# Shaping a nanobody against a NimA-like flavoprotein

A histidine on a helix, met by aromatic, aliphatic and acidic side chains of the starting nanobody, marks this binding site. The target is a nitroimidazole reductase NimA-like FMN-containing flavoprotein from Bacillales.

Target: MYSSIRLKLRECTEESAIQHFLEHAEKGFLGLSADDTPYVVPLNFVWRENAIYFHGAAEGRKVDYMQRNARGCFTVSQSYGTLTSPVPAHIDTAYMSVMLFGRLSTVDTLEEATSVMQAMIDKYMPGFYNKPLAAQHLDKHRSSLGSRTMIYKLAVESMSAKSNALQDELLFHPGMTLQDQIAKKTL

Starting nanobody: EVQLVESGGGLVQAGGSLRLSCAASGFSFSPLFTDWYRQAPGKQRVVVASINIVDKLTYSNSVKGRFTISRDNAKNTVYLQMNSLKPEDTAVYYCAALSFAPGSNTVALYWGQGTQVTVSS

The two are predicted to dock like this:
């Protein structure tokens, strides 16, 4: 009974763990390609509704690559520490990473763009503004200042996740030495 | 087996304080994140505070400045100090932990059973 309940929750929690990871990650890397030339850019982003959203200029190298090839790969990775070993070739990292593959587009409606910008504000500047962003305010910035911020979307078609577990006994801390590690192993 | 057990809920007058505890057991190591969520009657469960494995703290706008999340690694316990409580803070408070599953490289999100907080006017 309890093991079946635990396995069911773990399956749901594993999906929820990926959702949680993507919601809390601060930066990701967008991989683009055109004519066999790769281009990778670091981006602030929000994860919502099975998509990655980011903002940027309406023109530039990133936009040129997206127009020539709408396929993209977005990678998010977090290190949790270095796992020590007396053998240098066995040194490892505790980590979690997610790779997201899909198609890039612009966000077409002001309502969606406003909603995404609100999510960006909530993630990167929580509490800075005293009221929600109004669609007409975003529209003013897109038209009246002569400089446009576009909202881009990577609609996720597939993903993969990889992780390596944290091991407290092996975790490196400044001041730790090989002698300390050898002593732990002989106990 | 992995368990998260919340405690410290109860009835309190508006303006008062409570301290919630989330005791973790059965993990092979510290959780990557520990979060406090709350669920008011008829509403969805929402996050109010988080602490990650390197003590980075985040708070929702509704509780920032009033609630403080903290951790005692020796006791495997995360706390939520709730000050200046308001009737709209009335909810069931849940502890959640993002962690590697025991004996596995799989990451999972674990939940406690919840503790009721009621703030009377």
């Amino acid at each position: 009974m309890y093991s079946s309940i635990r396995l069911k929750l773990r399956e749901c929690t594993e999906e929820s763990a990926i959702q949680h990871f993507l919601e809390h990650a601060e930066k990701g890397f967008l991989g683009l390609s055109a004519d066999d030339t790769p281009y990778v850019v670091p981006l602030n982003f929000v994860w919502r509704e099975n998509a990655i959203y980011f903002h940027g200029a309406a023109e530039g190298r990133k936009v040129d690559y997206m127009q020539r090839n709408a396929r993209g790969c977005f990678t998010v990775s977090q290190s949790y520490g270095t796992l020590t070993s007396p053998v240098p070739a066995h040194i490892d990292t505790a980590y979690m990473s997610v790779m997201l593959f899909g198609r890039l587009s612009t966000v077409d409606t002001l309502e969606e763009a406003t909603s995404v910008m609100q999510a960006m504000i909530d993630k990167y500047m929580p509490g800075f503004y005293n009221k929600p962003l109004a669609a007409q305010h975003l529209d003013k910035h897109r038209s009246s200042l002569g400089s446009r911020t576009m909202i881009y979307k990577l609609a996720v078609e597939s993903m993969s996740a990889k992780s390596n577990a944290l091991q407290d006994e092996l975790l490196f801390h400044p001041g730790m030495t090989l002698q300390d590690q050898i002593a732990k192993k002989t106990l | 087996e992995v368990q998260l057990v919340e405690s410290g809920g109860g009835l309190v007058q508006a303006g008062g304080s409570l301290r919630l505890s989330c005791a973790a057991s059965g993990f092979s190591f510290s959780p990557l994140f520990t979060d406090w969520y709350r669920q008011a009657p008829g509403k969805q469960r929402v996050v109010v505070a988080s602490i990650n494995i390197v003590d980075k703290l985040t708070y929702s706008n509704s509780v920032k400045g009033r609630f403080t999340i903290s951790r005692d690694n020796a006791k495997n316990t995360v706390y939520l100090q709730m000050n200046s409580l308001k009737p709209e803070d009335t909810a069931v408070y849940y502890c959640a932990a993002l962690s590697f599953a025991p004996g596995s490289n799989t990451v999972a999100l674990y939940w406690g059973q919840g503790t009721q907080v009621t703030v009377s006017s």

That histidine is the target's H20. Numbering is sequential along each chain and follows no antibody scheme. All structures and outcomes here are computed predictions, with no laboratory measurement behind them. Each step makes substitutions in the reference, the best nanobody so far.

## Step 1

Q: F29 in CDR1 rests against target L166. What does F29S do?

A: The modelled interaction gets much stronger, and this becomes the reference. S29 still touches L166, while the backbones of binder S30 and V107 gain hydrogen bonds to target D168 and T13, respectively. Binder N61 loses its bond to target G127. Removing the ring may let CDR1 settle closer.

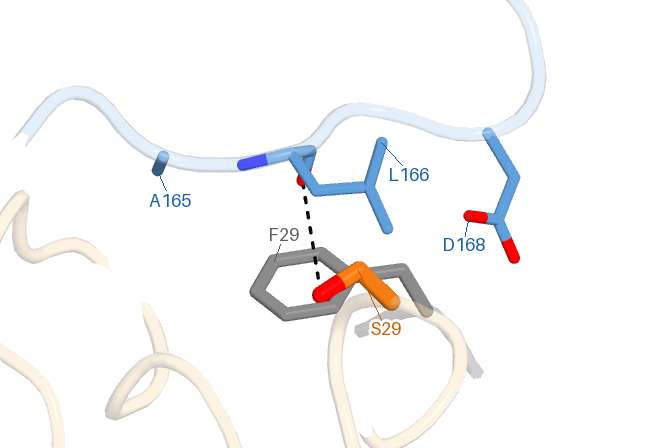
F29S near target A165, L166 and D168, with the old side chain gray, the new one orange and target residues blue. The close-ups each come from a single predicted structure, whose polar contacts are dashed; only those that persist from model to model count as bonds in the text.

## Step 2

Q: S29 touches target L166. How does S29G compare?

A: The modelled interaction weakens, so serine stays. Glycine only grazes target D168, and binder V107 loses its bond to target T13. A small side chain seems to suit this spot better than a ring or none.

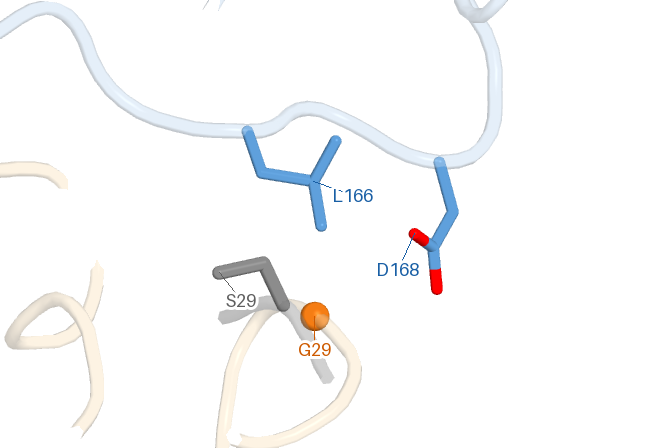
S29G near target L166 and D168.

## Step 3

Q: L98 in CDR3 lies against target A17 and H20. What follows from L98T?

A: The modelled interaction is much weaker, and leucine remains. Threonine hydrogen-bonds to H20 but gives up the packing against both residues. A polar contact apparently cannot replace leucine's nonpolar fit along this helix.

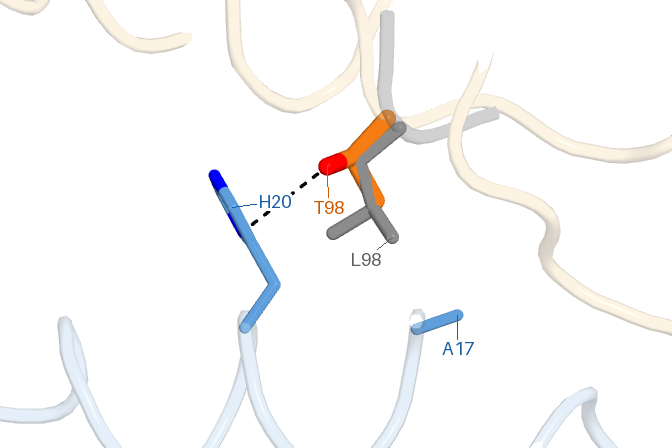
L98T near target A17 and H20.

## Step 4

Q: A108 in CDR3 touches target E14. What happens with A108K?

A: The modelled interaction strengthens, and K108 joins the reference. Lysine also lies against E14. Its positive charge may complement the glutamate, although no salt bridge appears.

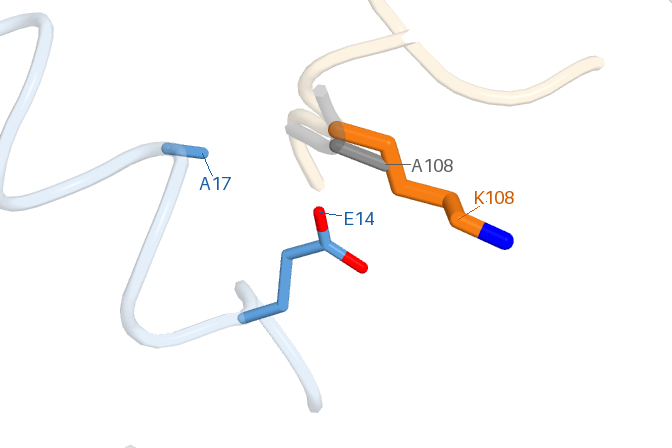
A108K near target E14 and A17.

## Step 5

Q: F33 in CDR1 spans target H20 and H24. How does F33L fare?

A: It weakens the modelled interaction and is dropped. Leucine reaches both histidines, but other contacts shift: binder Y37 gains a hydrogen bond to H20, while binder F100 leaves target Y80. A flat ring may fit the histidines better.

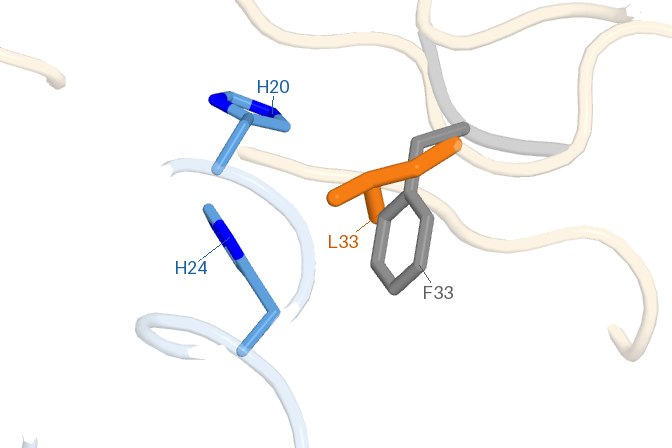
F33L near target H20 and H24.

## Step 6

Q: S50 in CDR2 hydrogen-bonds to target H24. What does S50H change?

A: The modelled interaction gets weaker, so S50 stays. Histidine keeps the bond and adds packing against H24, but binder D35 and L98 stop packing against target H20. The larger residue may disturb its neighbours, despite new hydrogen bonds nearby.

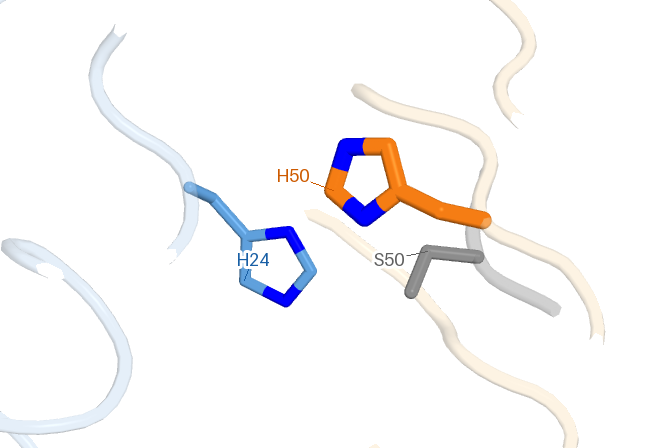
S50H near target H24.

## Step 7

Q: L32 in CDR1 and F100 in CDR3 touch target Y80, and F100 also covers target N164, A165 and L166. What comes of L32T+F100L?

A: The modelled interaction is far weaker, and neither is kept. The nanobody can no longer be placed reliably, so contacts cannot explain the result or assign it to either substitution.

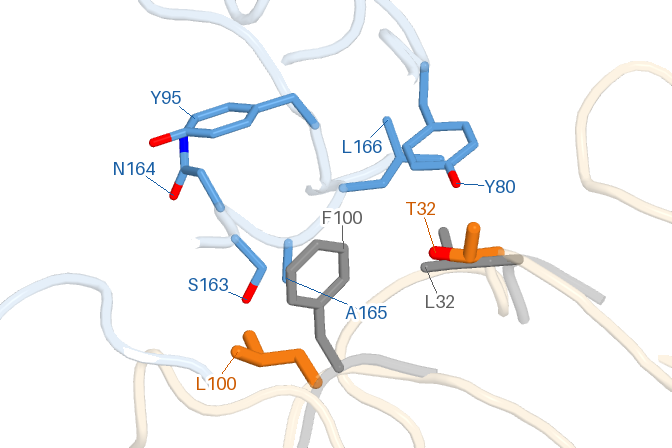
L32T+F100L with target Y80, Y95 and S163 through L166.

## Step 8

Q: S30 in CDR1 hydrogen-bonds to target D168 through both backbone and side chain. What about S30T?

A: The modelled interaction is essentially unchanged, and the reference keeps serine. Threonine makes the same bonds, suggesting room for its extra methyl group. Binder N61 loses a bond to target D122 without evident cost.

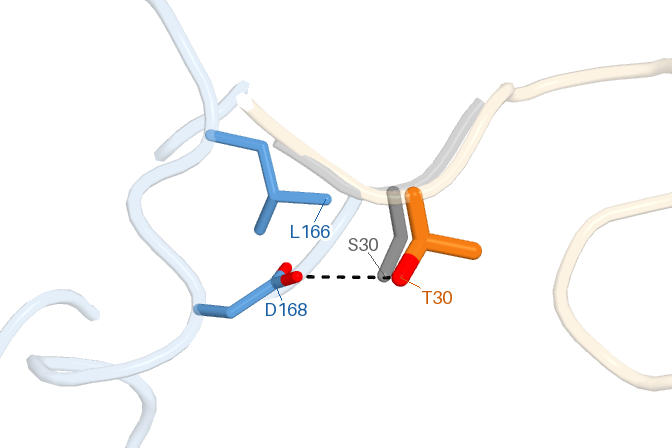
S30T near target L166 and D168.

## Step 9

Q: F33 meets target H20 and H24, while T106 in CDR3 touches target C12 and T13. What does F33A+T106P do?

A: The modelled interaction weakens sharply, and the reference stands. Alanine only brushes H20, proline makes no lasting target contact, and binder V107 loses its bond to T13. Either the missing ring or a constrained CDR3 backbone could be responsible.

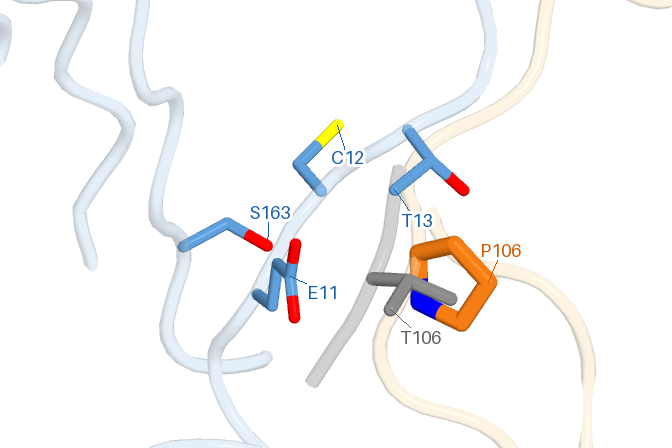
T106P near target E11, C12, T13 and S163.

## Step 10

Q: S30 bonds to target D168. V107 in CDR3 touches target A17 and M96, and its backbone bonds to target T13. How does S30R+V107N compare?

A: The pair gives a much weaker modelled interaction and is dropped. Arginine forms a salt bridge with D168, but asparagine retains only the M96 contact. Polarity in a nonpolar patch may outweigh the bridge, though neither substitution is tested alone.

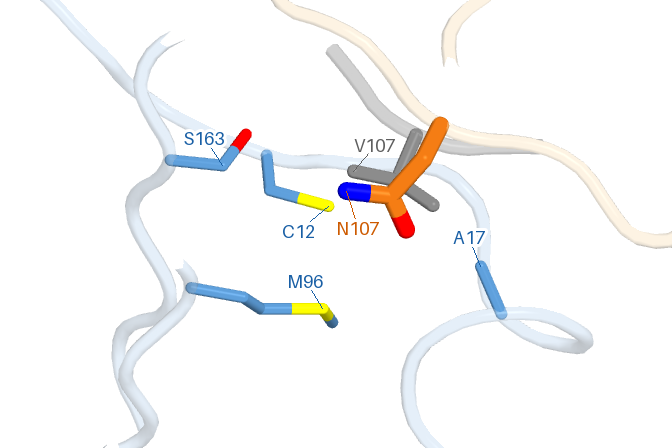
V107N near target C12, A17, M96 and S163.

## Step 11

Q: F33 lies against target H20 and H24, and F100 against target Y80 and N164 through L166. What follows from F33Y+F100W?

A: The modelled interaction weakens, so both phenylalanines stay. The new rings keep those contacts, and tryptophan adds a hydrogen bond to target S163. However, binder S30 loses its bonds to target D168. Extra bulk at either position may displace CDR1.

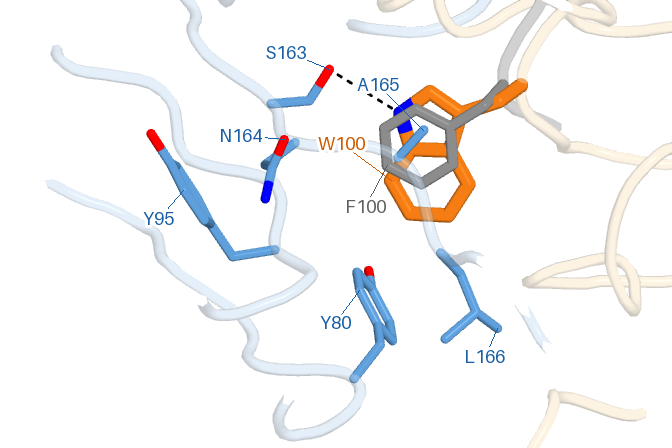
F100W near target Y80, Y95 and S163 through L166.

## Step 12

Q: Neither V54 nor L57 in CDR2 touches the target consistently. What happens with V54F+L57T?

A: The modelled interaction gets stronger, and both enter the reference. F54 and neighbouring binder I53 now rest against target Y80, while T57 makes no steady contact. Packing around the tyrosine is a plausible reason, but the two substitutions' contributions are not separated.

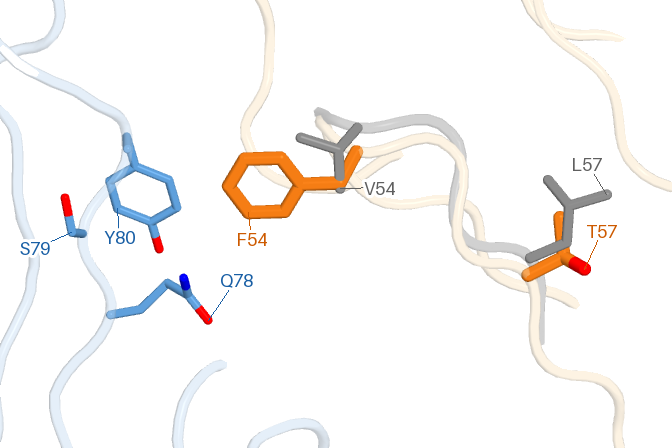
V54F+L57T with target Q78, S79 and Y80.

## Step 13

Q: L98 sits against target A17 and H20. How does L98W fare?

A: The modelled interaction becomes far weaker, and leucine stays. Tryptophan bonds to the A17 backbone and also reaches target F21 and M96. Yet binder V107 loses M96, and binder D35 stops packing against H20. The large ring probably crowds its neighbours.

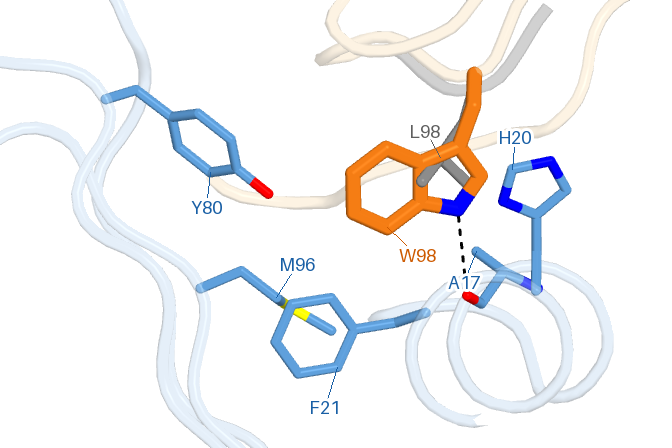
L98W near target A17, H20, F21, Y80 and M96.

## Step 14

Q: S29 touches target L166, and L98 touches target A17 and H20. What does S29K+L98V change?

A: The modelled interaction is weaker, so neither carries forward. Lysine adds contact with target A165, valine loses A17, and binder L109 leaves H20. Valine's shorter reach may matter, as threonine's may have, but lysine could also contribute.

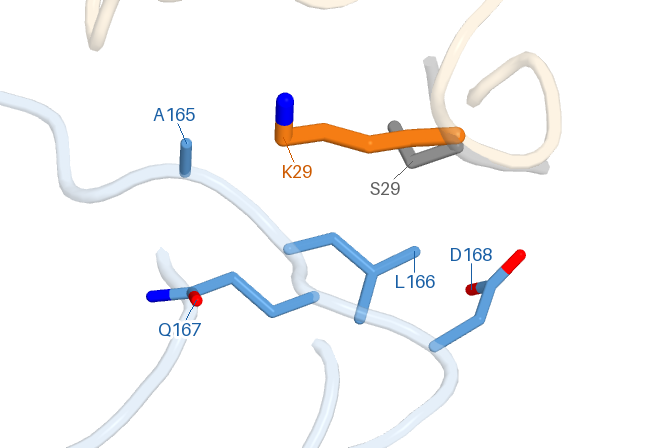
S29K near target A165 through D168.

## Step 15

Q: D35 in CDR1 touches and hydrogen-bonds to target H20. N105 in CDR3 bonds to target S163 and A165 and touches N164. What comes of D35G+N105H?

A: A weaker modelled interaction leaves the reference in place. H105 keeps those contacts and adds a bond to N164, while glycine loses H20. Binder Y37 bonds to H20 instead. Losing aspartate may be the cost, although the pairing leaves that uncertain.

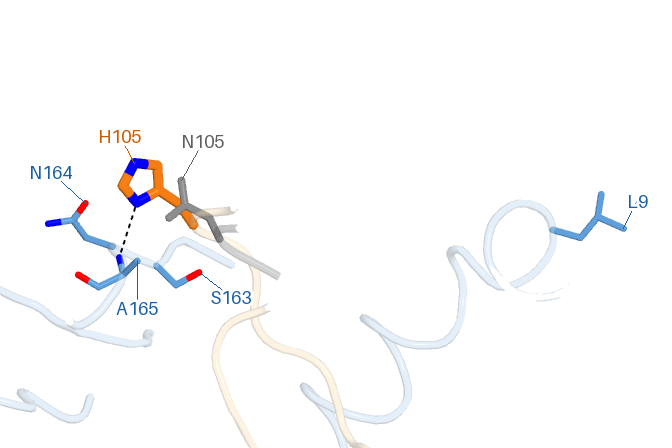
N105H near target L9, S163, N164 and A165.

## Step 16

Q: F33 contacts target H20 and H24. What about F33D?

A: It makes the modelled interaction weaker and is set aside. Aspartate touches only H20, though binder D35 gains a bond to H24. A short, charged side chain probably covers this helix less well than phenylalanine.

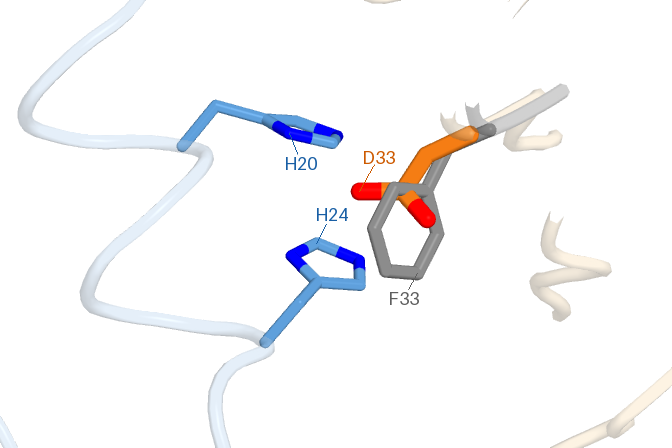
F33D near target H20 and H24.

## Step 17

Q: In the current reference, F100 lies along target N164, A165 and L166. What does F100V do?

A: The modelled interaction weakens, and F100 remains. Valine touches only A165, and seems too short to span this stretch of the target.

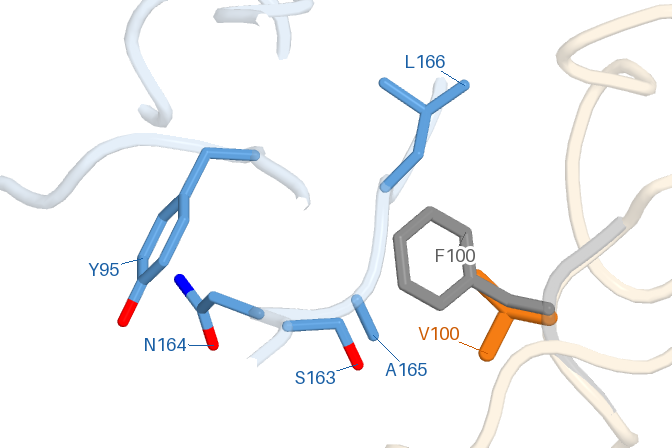
F100V near target Y95 and S163 through L166.

## Step 18

Q: F33 meets target H20 and H24. L109 in CDR3 touches H20, and its backbone bonds to target E14. How does F33I+L109K compare?

A: The modelled interaction gets much weaker, and both are dropped. The new residues keep their histidine contacts, but the E14 bond disappears, as does binder S50's bond to H24. Altered shape at position 33 or positive charge beside H20 could explain this.

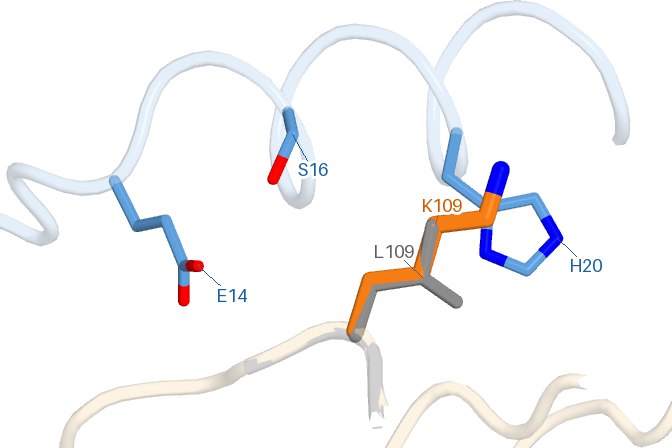
L109K near target E14, S16 and H20.

## What the predictions favor

The best design is the reference from step 12, carrying F29S+V54F+L57T+A108K. Its modelled interaction is much stronger than the starting nanobody's, and its interface is predicted with confidence.

Final nanobody: EVQLVESGGGLVQAGGSLRLSCAASGFSSSPLFTDWYRQAPGKQRVVVASINIFDKTTYSNSVKGRFTISRDNAKNTVYLQMNSLKPEDTAVYYCAALSFAPGSNTVKLYWGQGTQVTVSS

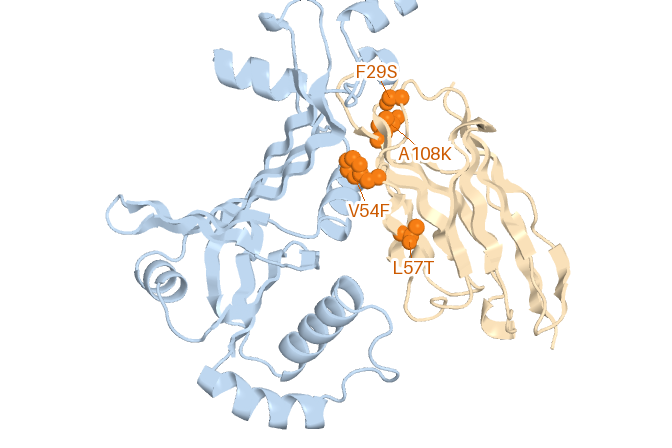
The final complex, with the target pale blue, the nanobody pale orange and side chains that differ from the start as orange spheres.

Along the target helix bearing A17, H20 and H24, the predictions favor closely fitted nonpolar side chains: phenylalanine at binder position 33 and leucine at 98, with a small hydrogen-bonding serine at 50. Binder D35, V107 and L109 also line this helix, although the evidence for keeping them comes from paired substitutions.

Along target S163 through D168, they favor phenylalanine at binder position 100, serine at 29, and serine or threonine at 30. Lysine at 108 suits target E14. An aromatic residue at 54 appears to suit target Y80, though it is tested only alongside L57T.

The predictions argue against a bulky ring or glycine at 29, a polar or oversized residue at 98, histidine at 50, and removing the rings at 33 or 100. Added hydrogen bonds or salt bridges do not ensure a stronger modelled interaction, especially when nearby packing is lost.